Side-chain recognition between a minibinder and RacP

A tryptophan lies on a strand of the RacP protein from Actinomycetes, within a binding site otherwise built largely from helices and loops. Tyrosines, glutamines and arginines make up much of the remaining surface. The binder considered here is a 91-residue miniprotein that meets this site with three helices and a loop.

The target sequence: MGRVPANVAGDLVRVALMEARPAGLSTRQLVTATELSQYQVQSGLRFVREVLAAENLTPLTWTRRDGYQLSTEPADWIAYERACVRTELTRIARLLSSTVIPHAQRLPDDEWVQLVLGQLTGVKSALGLLVRGA

The starting binder sequence: NFSEEGAWQVERLGEYLKENAKSDEAKAKGAEIFSKFQEHNDIAFDAAGIDEDSEDAIEGYKQASALRKELIDFGAEQLSPAELKAVLESK

Co-folded model of the target and the binder:
Amino acid sequence: MGRVPANVAGDLVRVALMEARPAGLSTRQLVTATELSQYQVQSGLRFVREVLAAENLTPLTWTRRDGYQLSTEPADWIAYERACVRTELTRIARLLSSTVIPHAQRLPDDEWVQLVLGQLTGVKSALGLLVRGA
Amino acid sequence: NFSEEGAWQVERLGEYLKENAKSDEAKAKGAEIFSKFQEHNDIAFDAAGIDEDSEDAIEGYKQASALRKELIDFGAEQLSPAELKAVLESK
């Protein structure tokens, strides 16, 4: 059997995750449940995350403890969203410290770097409140 | 990041070697390399869903990439060049 299209793999993964509720499934457990290959499960998970979550208003979440879930509990969605926001905060902080700040120190009158420094510092502060506020 | 085509090639070769390596010992070795690839690829894929620049994502894909190369090199030892090419290029 050759490749399965992403939408077909996505639907099989979605059904398996719905049937597993309230438990989550790891990639290995999804391979067993769907009889898809590991690669096809990953393709299906991408399709669930990028297409089906928006269509069904049910986010795909993942944690190391619980695996993949199509939870109906907003607390699970919030926890995943906070993990993703923390990631973005870290990326912005890294860009600021490694590149934008040294650039601004070397060229303090550069209009581009002063704009970026101001804007990204503001974004970092806003994301920090989202992460800390919990 | 690991390409979709590269991952598909690893799956085909890994499954093929289970039945077509030169000896039972070679079949077991191919299966071990493939299993290790799958493990690291899973860790990387899961981690990348949150942060593709995380240590787990980067290191996992680095390990998976090395294991892909190892499996292809092993496939070249076990299979003729034409057979290897056919497996890697099949749909």

All structures and effects described here come from computational assessment of the interface, with no experimental measurement. Each mutant is made from the running best, initially the starting design, and is compared with it. Mutations are always in the binder.

1. D56E lengthens an acidic side chain on the binder's third helix, where the aspartate forms a salt bridge with R64 in a target loop. The mutant underperforms the running best in silico and is set aside. It yields no reliable model of the complex. Since the charge is unchanged, the extra reach or flexibility of glutamate may be a poor match for this arginine.

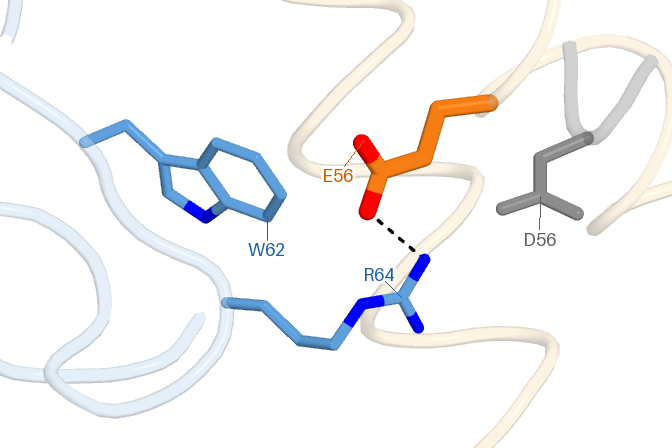
D56E is shown with target W62 and R64, with the old side chain in gray, the new one in orange and target residues in blue. Dashes in these pictures mark polar contacts in a single prediction; the text goes by what most predictions agree on, which may be fewer bonds.

2. E11T places a short, branched side chain on the first helix, replacing a glutamate that lies against target S37 and hydrogen bonds to it. In silico, this mutant underperforms, so E11 stays. Its placement on the target is uncertain. Threonine can also form hydrogen bonds, but it probably cannot span the distance that glutamate covers.

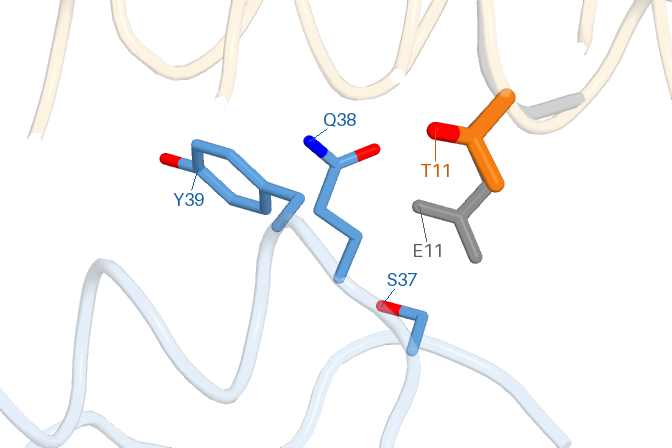
E11T, laid onto the earlier design's pose, is shown with target S37, Q38 and Y39.

3. E4L exchanges a glutamate near the start of the first helix, in contact with target Y39, for a hydrophobic residue. The result underperforms the running best in silico and is dropped. No dependable binding geometry emerges. Leucine is generally a reasonable neighbor for an aromatic ring, so the loss suggests that the carboxylate contributes something beyond simple contact.

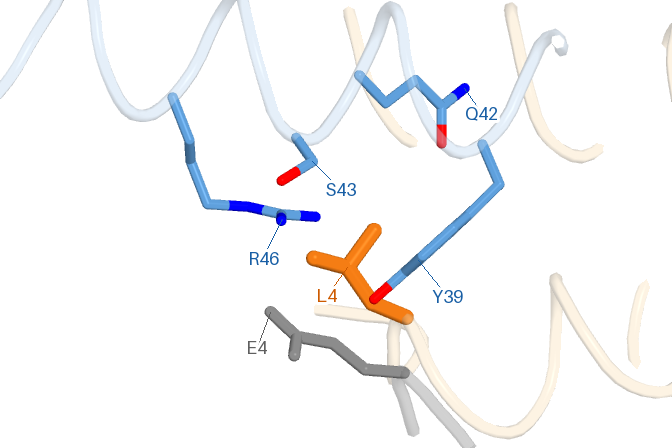
E4L is superimposed on the earlier design's pose beside target Y39, Q42, S43 and R46.

4. W8D replaces a tryptophan on the first helix with a small acid. The indole rests against G2 and R3, near the target's amino terminus. Aspartate underperforms tryptophan in silico, and W8 is retained. The mutant's contacts cannot be assigned with confidence. Although an acid could in principle pair with arginine, that possibility apparently does not make up for losing a broad, flat surface.

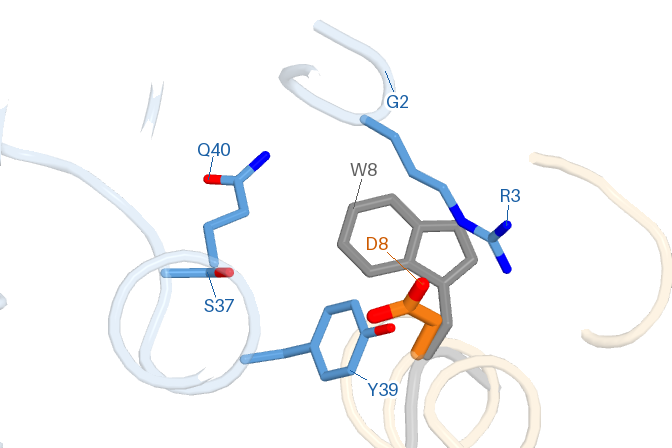
W8D, placed on the earlier design's pose, appears with target G2, R3, S37, Y39 and Q40.

5. Q38L alters a glutamine on the binder's second helix that touches the identically numbered Q38 of the target and shares a backbone hydrogen bond with it. The mutant underperforms in silico and is not kept. Its bound arrangement is unresolved. Leucine leaves the backbone groups intact, so a plausible cause is the loss of a polar side chain beside the target's amide.

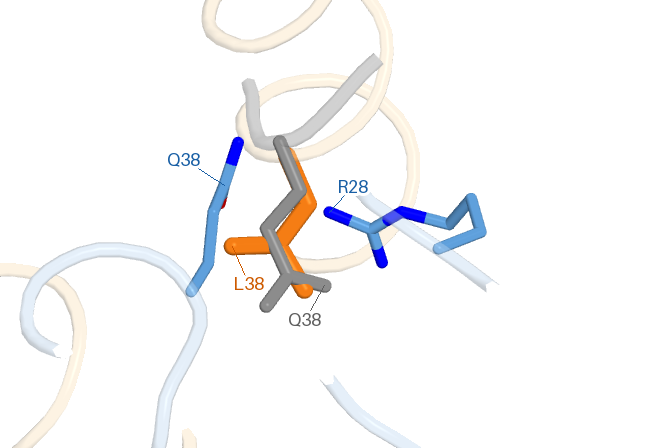
The binder mutation Q38L is shown with target R28 and Q38.

6. F45D puts a charge on the second helix where a phenylalanine ring lies against target Q42 and L45. With this change the binder underperforms in silico, leaving the running best as it is. The prediction does not settle on a trustworthy complex. Aspartate probably gives up nonpolar contact and would also be costly to strip of water next to a leucine.

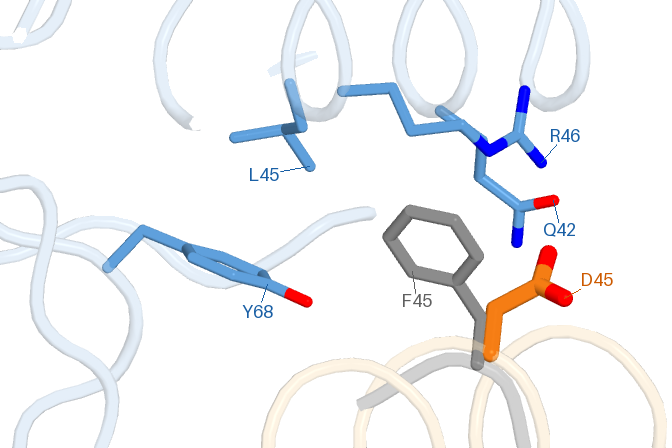
F45D is overlaid on the earlier design's pose with target Q42, L45, R46 and Y68.

7. E52I removes an acid from the loop between the binder's second and third helices, where it forms a salt bridge with target R91. The isoleucine mutant underperforms in silico and is discarded. How it would sit on the target is unclear. Loss of the charge pair is the simplest explanation, although a branched side chain might also restrict the loop.

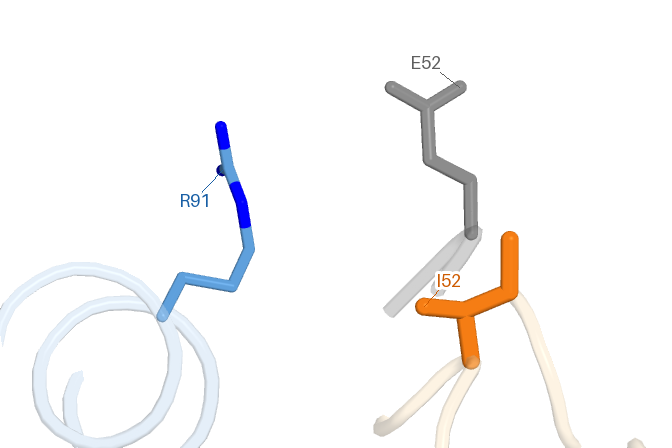
E52I is shown beside target R91.

8. F45I substitutes an aliphatic side chain for the ring that contacts target Q42 and L45. In silico it underperforms the running best, and F45 remains. There is no reliable structure from which to read new contacts. Taken with F45D, the result suggests that hydrophobicity alone is insufficient and that the size or flat shape of phenylalanine matters.

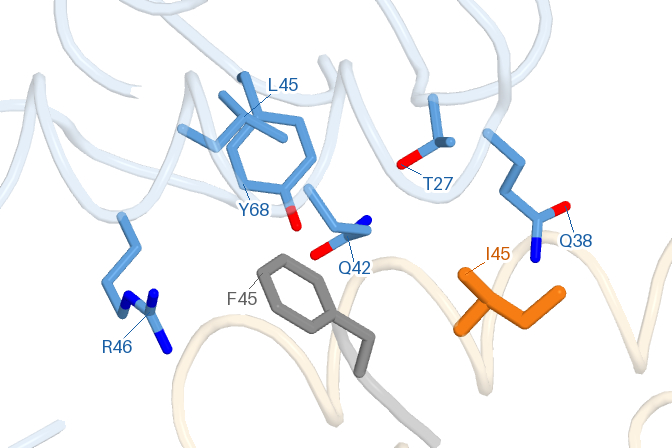
F45I appears among target T27, Q38, Q42, L45, R46 and Y68.

9. D51H changes a loop aspartate that touches target T87 and forms a salt bridge with target R91. Histidine underperforms in silico, so the starting design is still the running best. The mutant cannot be positioned with any certainty. A bulkier, mostly neutral ring is presumably a poor substitute for a carboxylate facing arginine.

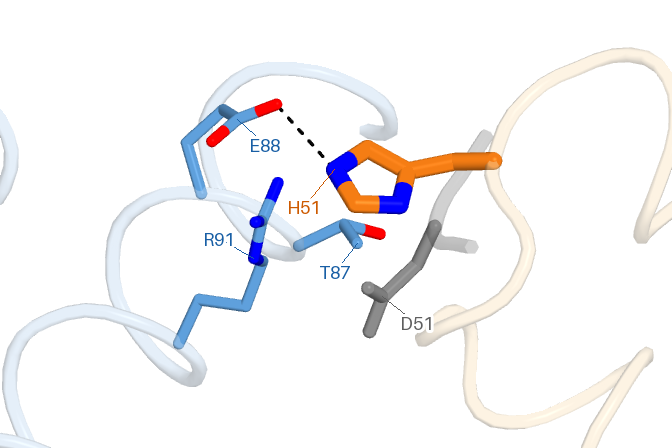
D51H is shown with target T87, E88 and R91.

10. D42L introduces a nonpolar residue on the second helix, in place of an aspartate that touches target T27 and hydrogen bonds to target Q38 and Q42. The mutant outperforms the running best in silico by a large margin and takes its place. L42 nestles against target T27, R28 and Q38. Elsewhere, binder E11 gains a hydrogen bond to the backbone of target Y39, binder N41 gains one to target Q38, and binder I50 comes into contact with target A83. Polar residues have carbon-rich portions too, and leucine probably covers these without the cost of burying a charge. The more distant gains suggest that the whole binder seats better.

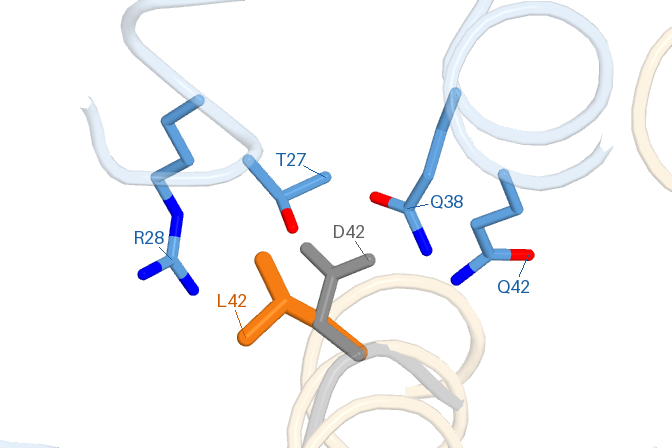
D42L is shown with target T27, R28, Q38 and Q42.

11. N41M, made in the design carrying L42, replaces the neighboring asparagine, which hydrogen bonds to target Q38 and Q42. This mutant underperforms severely in silico and is rejected. No credible bound arrangement is found. Methionine cannot reproduce the donor and acceptor pattern of an amide, which likely explains the loss. Adjacent positions on one helix can evidently call for quite different chemistry.

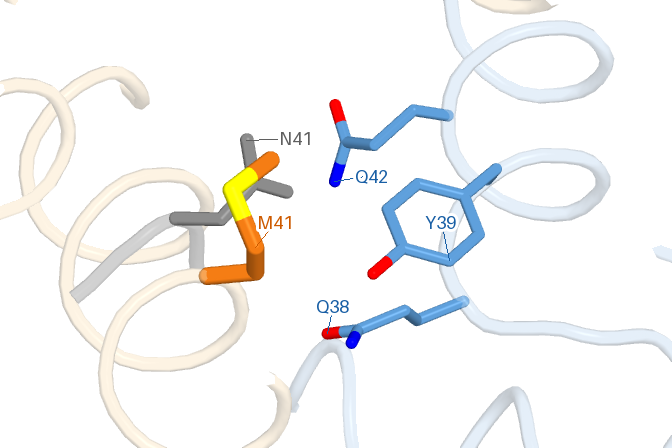
N41M appears beside target Q38, Y39 and Q42.

12. A7G removes a methyl group on the first helix that sits against target Y39. In silico, glycine underperforms by a wide margin, and A7 is kept. The geometry of the mutant complex is uncertain. The methyl may supply a close fit against the ring, and glycine also tends to destabilize helices; this comparison cannot separate the two effects.

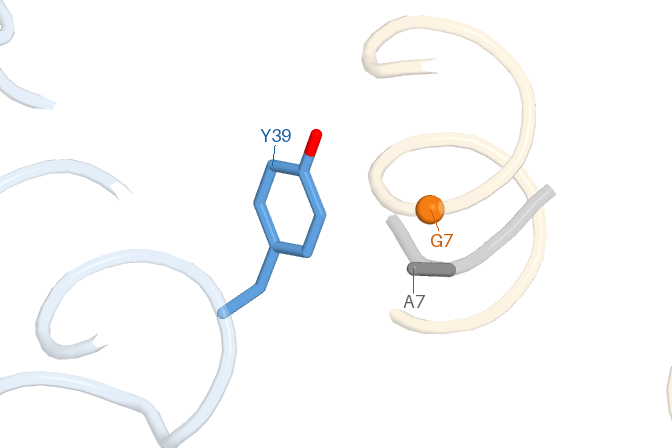
A7G is shown next to target Y39.

13. E4D shortens an acid on the first helix. In the running best, this glutamate both touches target Y39 and hydrogen bonds to it. The mutant outperforms in silico and becomes the running best, carrying D4 together with L42. Aspartate stays in contact with target Y39, gives up the hydrogen bond and forms a salt bridge with target R46. The shorter side chain appears to place its charge more favorably. That reading also fits E4L, which removes the charge altogether, albeit in the starting design.

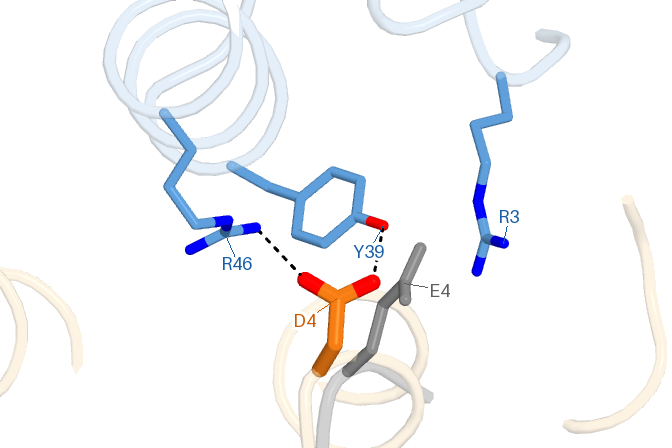
E4D is shown with target R3, Y39 and R46.

14. L42N puts a neutral amide where the binder's leucine lies against target T27, R28 and Q38. Asparagine underperforms leucine in silico, so L42 is carried forward. N42 touches target T27 and hydrogen bonds to it, but no longer contacts target R28 or Q38. Both aspartate and asparagine make hydrogen bonds here and both rank below leucine, which suggests that nonpolar coverage matters beyond the mere removal of charge.

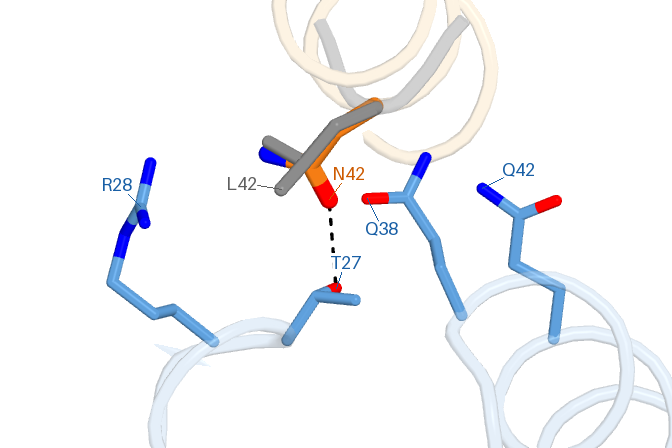
L42N appears with target T27, R28, Q38 and Q42.

15. G49M adds a long, flexible side chain near the end of the second helix, where glycine makes only a backbone hydrogen bond to target Y80. The resulting design outperforms the running best in silico and replaces it. M49 keeps that bond, adds a backbone hydrogen bond to target R49, and fits against target R49, L60, W62 and Y68. Meanwhile, binder E11 loses a hydrogen bond to the backbone of target Q38. Methionine seems to fill a largely hydrophobic recess beside the tryptophan, a gain that would outweigh the lost bond.

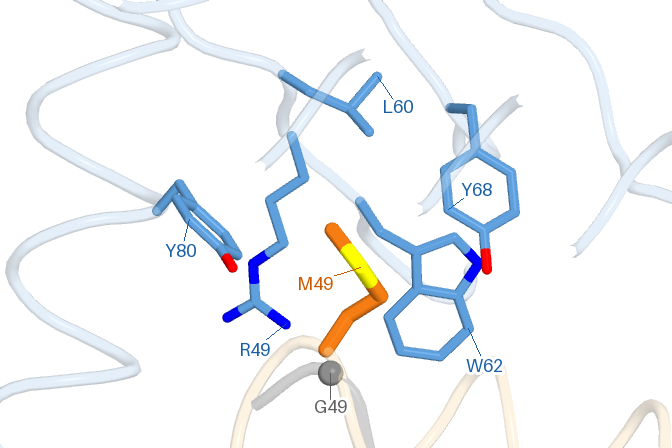
G49M is shown among target R49, L60, W62, Y68 and Y80.

16. E5K reverses a charge on the first helix, where the glutamate forms a salt bridge with target R3 in the running best. The mutant performs about equally in silico and is not adopted. K5 has no persistent contact with the target, while binder F45 gains contact with target R46. The salt bridge may be worth little so near a chain end, or the new contact may offset its loss.

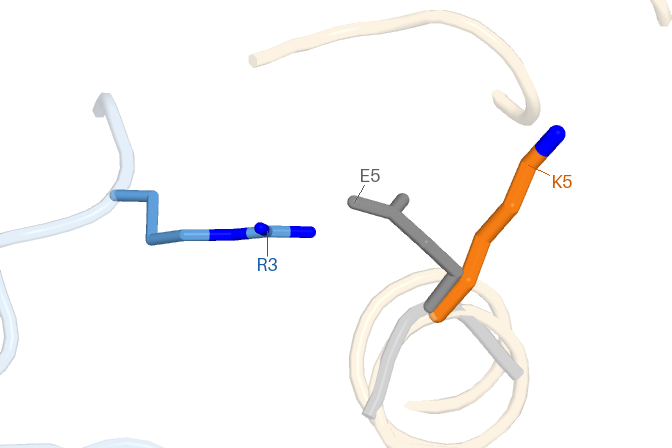
E5K is shown beside target R3.

The best design of the series is E4D+D42L+G49M, which far outperforms the starting design in silico and has a confidently predicted interface.

Its sequence: NFSDEGAWQVERLGEYLKENAKSDEAKAKGAEIFSKFQEHNLIAFDAAMIDEDSEDAIEGYKQASALRKELIDFGAEQLSPAELKAVLESK

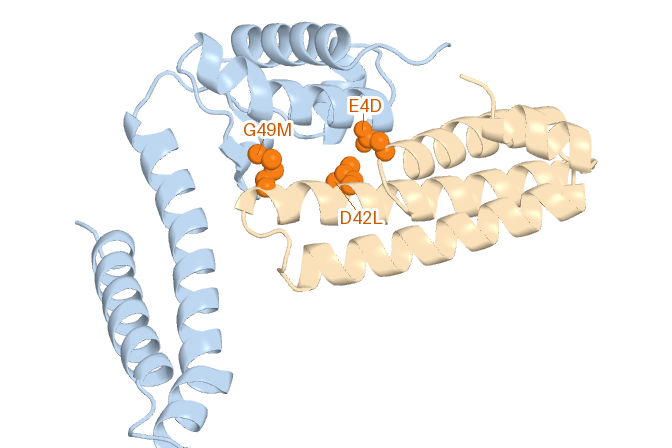
The whole final complex is shown with the target in pale blue, the binder in pale orange and the side chains that differ from the start as orange spheres.

For this target, the predictions favor a second helix with well-fitted nonpolar side chains: leucine at binder position 42 against target T27, R28 and Q38, phenylalanine at 45 against target Q42 and L45, and methionine at 49 against target L60, W62 and Y68. Beside these they favor amides at binder positions 38 and 41, which hydrogen bond to the target's glutamines. Binder D46 and I50 also contact target W62, although no mutant tests their importance.

On the first helix, the preferred residues gather around target Y39: an aspartate at 4 that also reaches target R46, an alanine at 7, a tryptophan at 8, and a glutamate at 11 that reaches target S37. Position 5 accepts either glutamate or lysine. At the other end of the site, the models favor acids, with binder D51 and D53 facing target R91 and binder D56 facing target R64. Binder E52 is preferred to isoleucine in the starting design, though its salt bridge is absent from the final model.

The predictions disfavor small polar residues at binder position 42, aspartate or isoleucine at 45, glycine at 7, and shortening of the side chains at 8 and 11. They also argue against hydrophobic replacements at 4, 38 and 41, histidine at 51 and a longer acid at 56. Better predicted binding comes from covering the target's nonpolar surfaces while keeping polar partners of suitable length around them.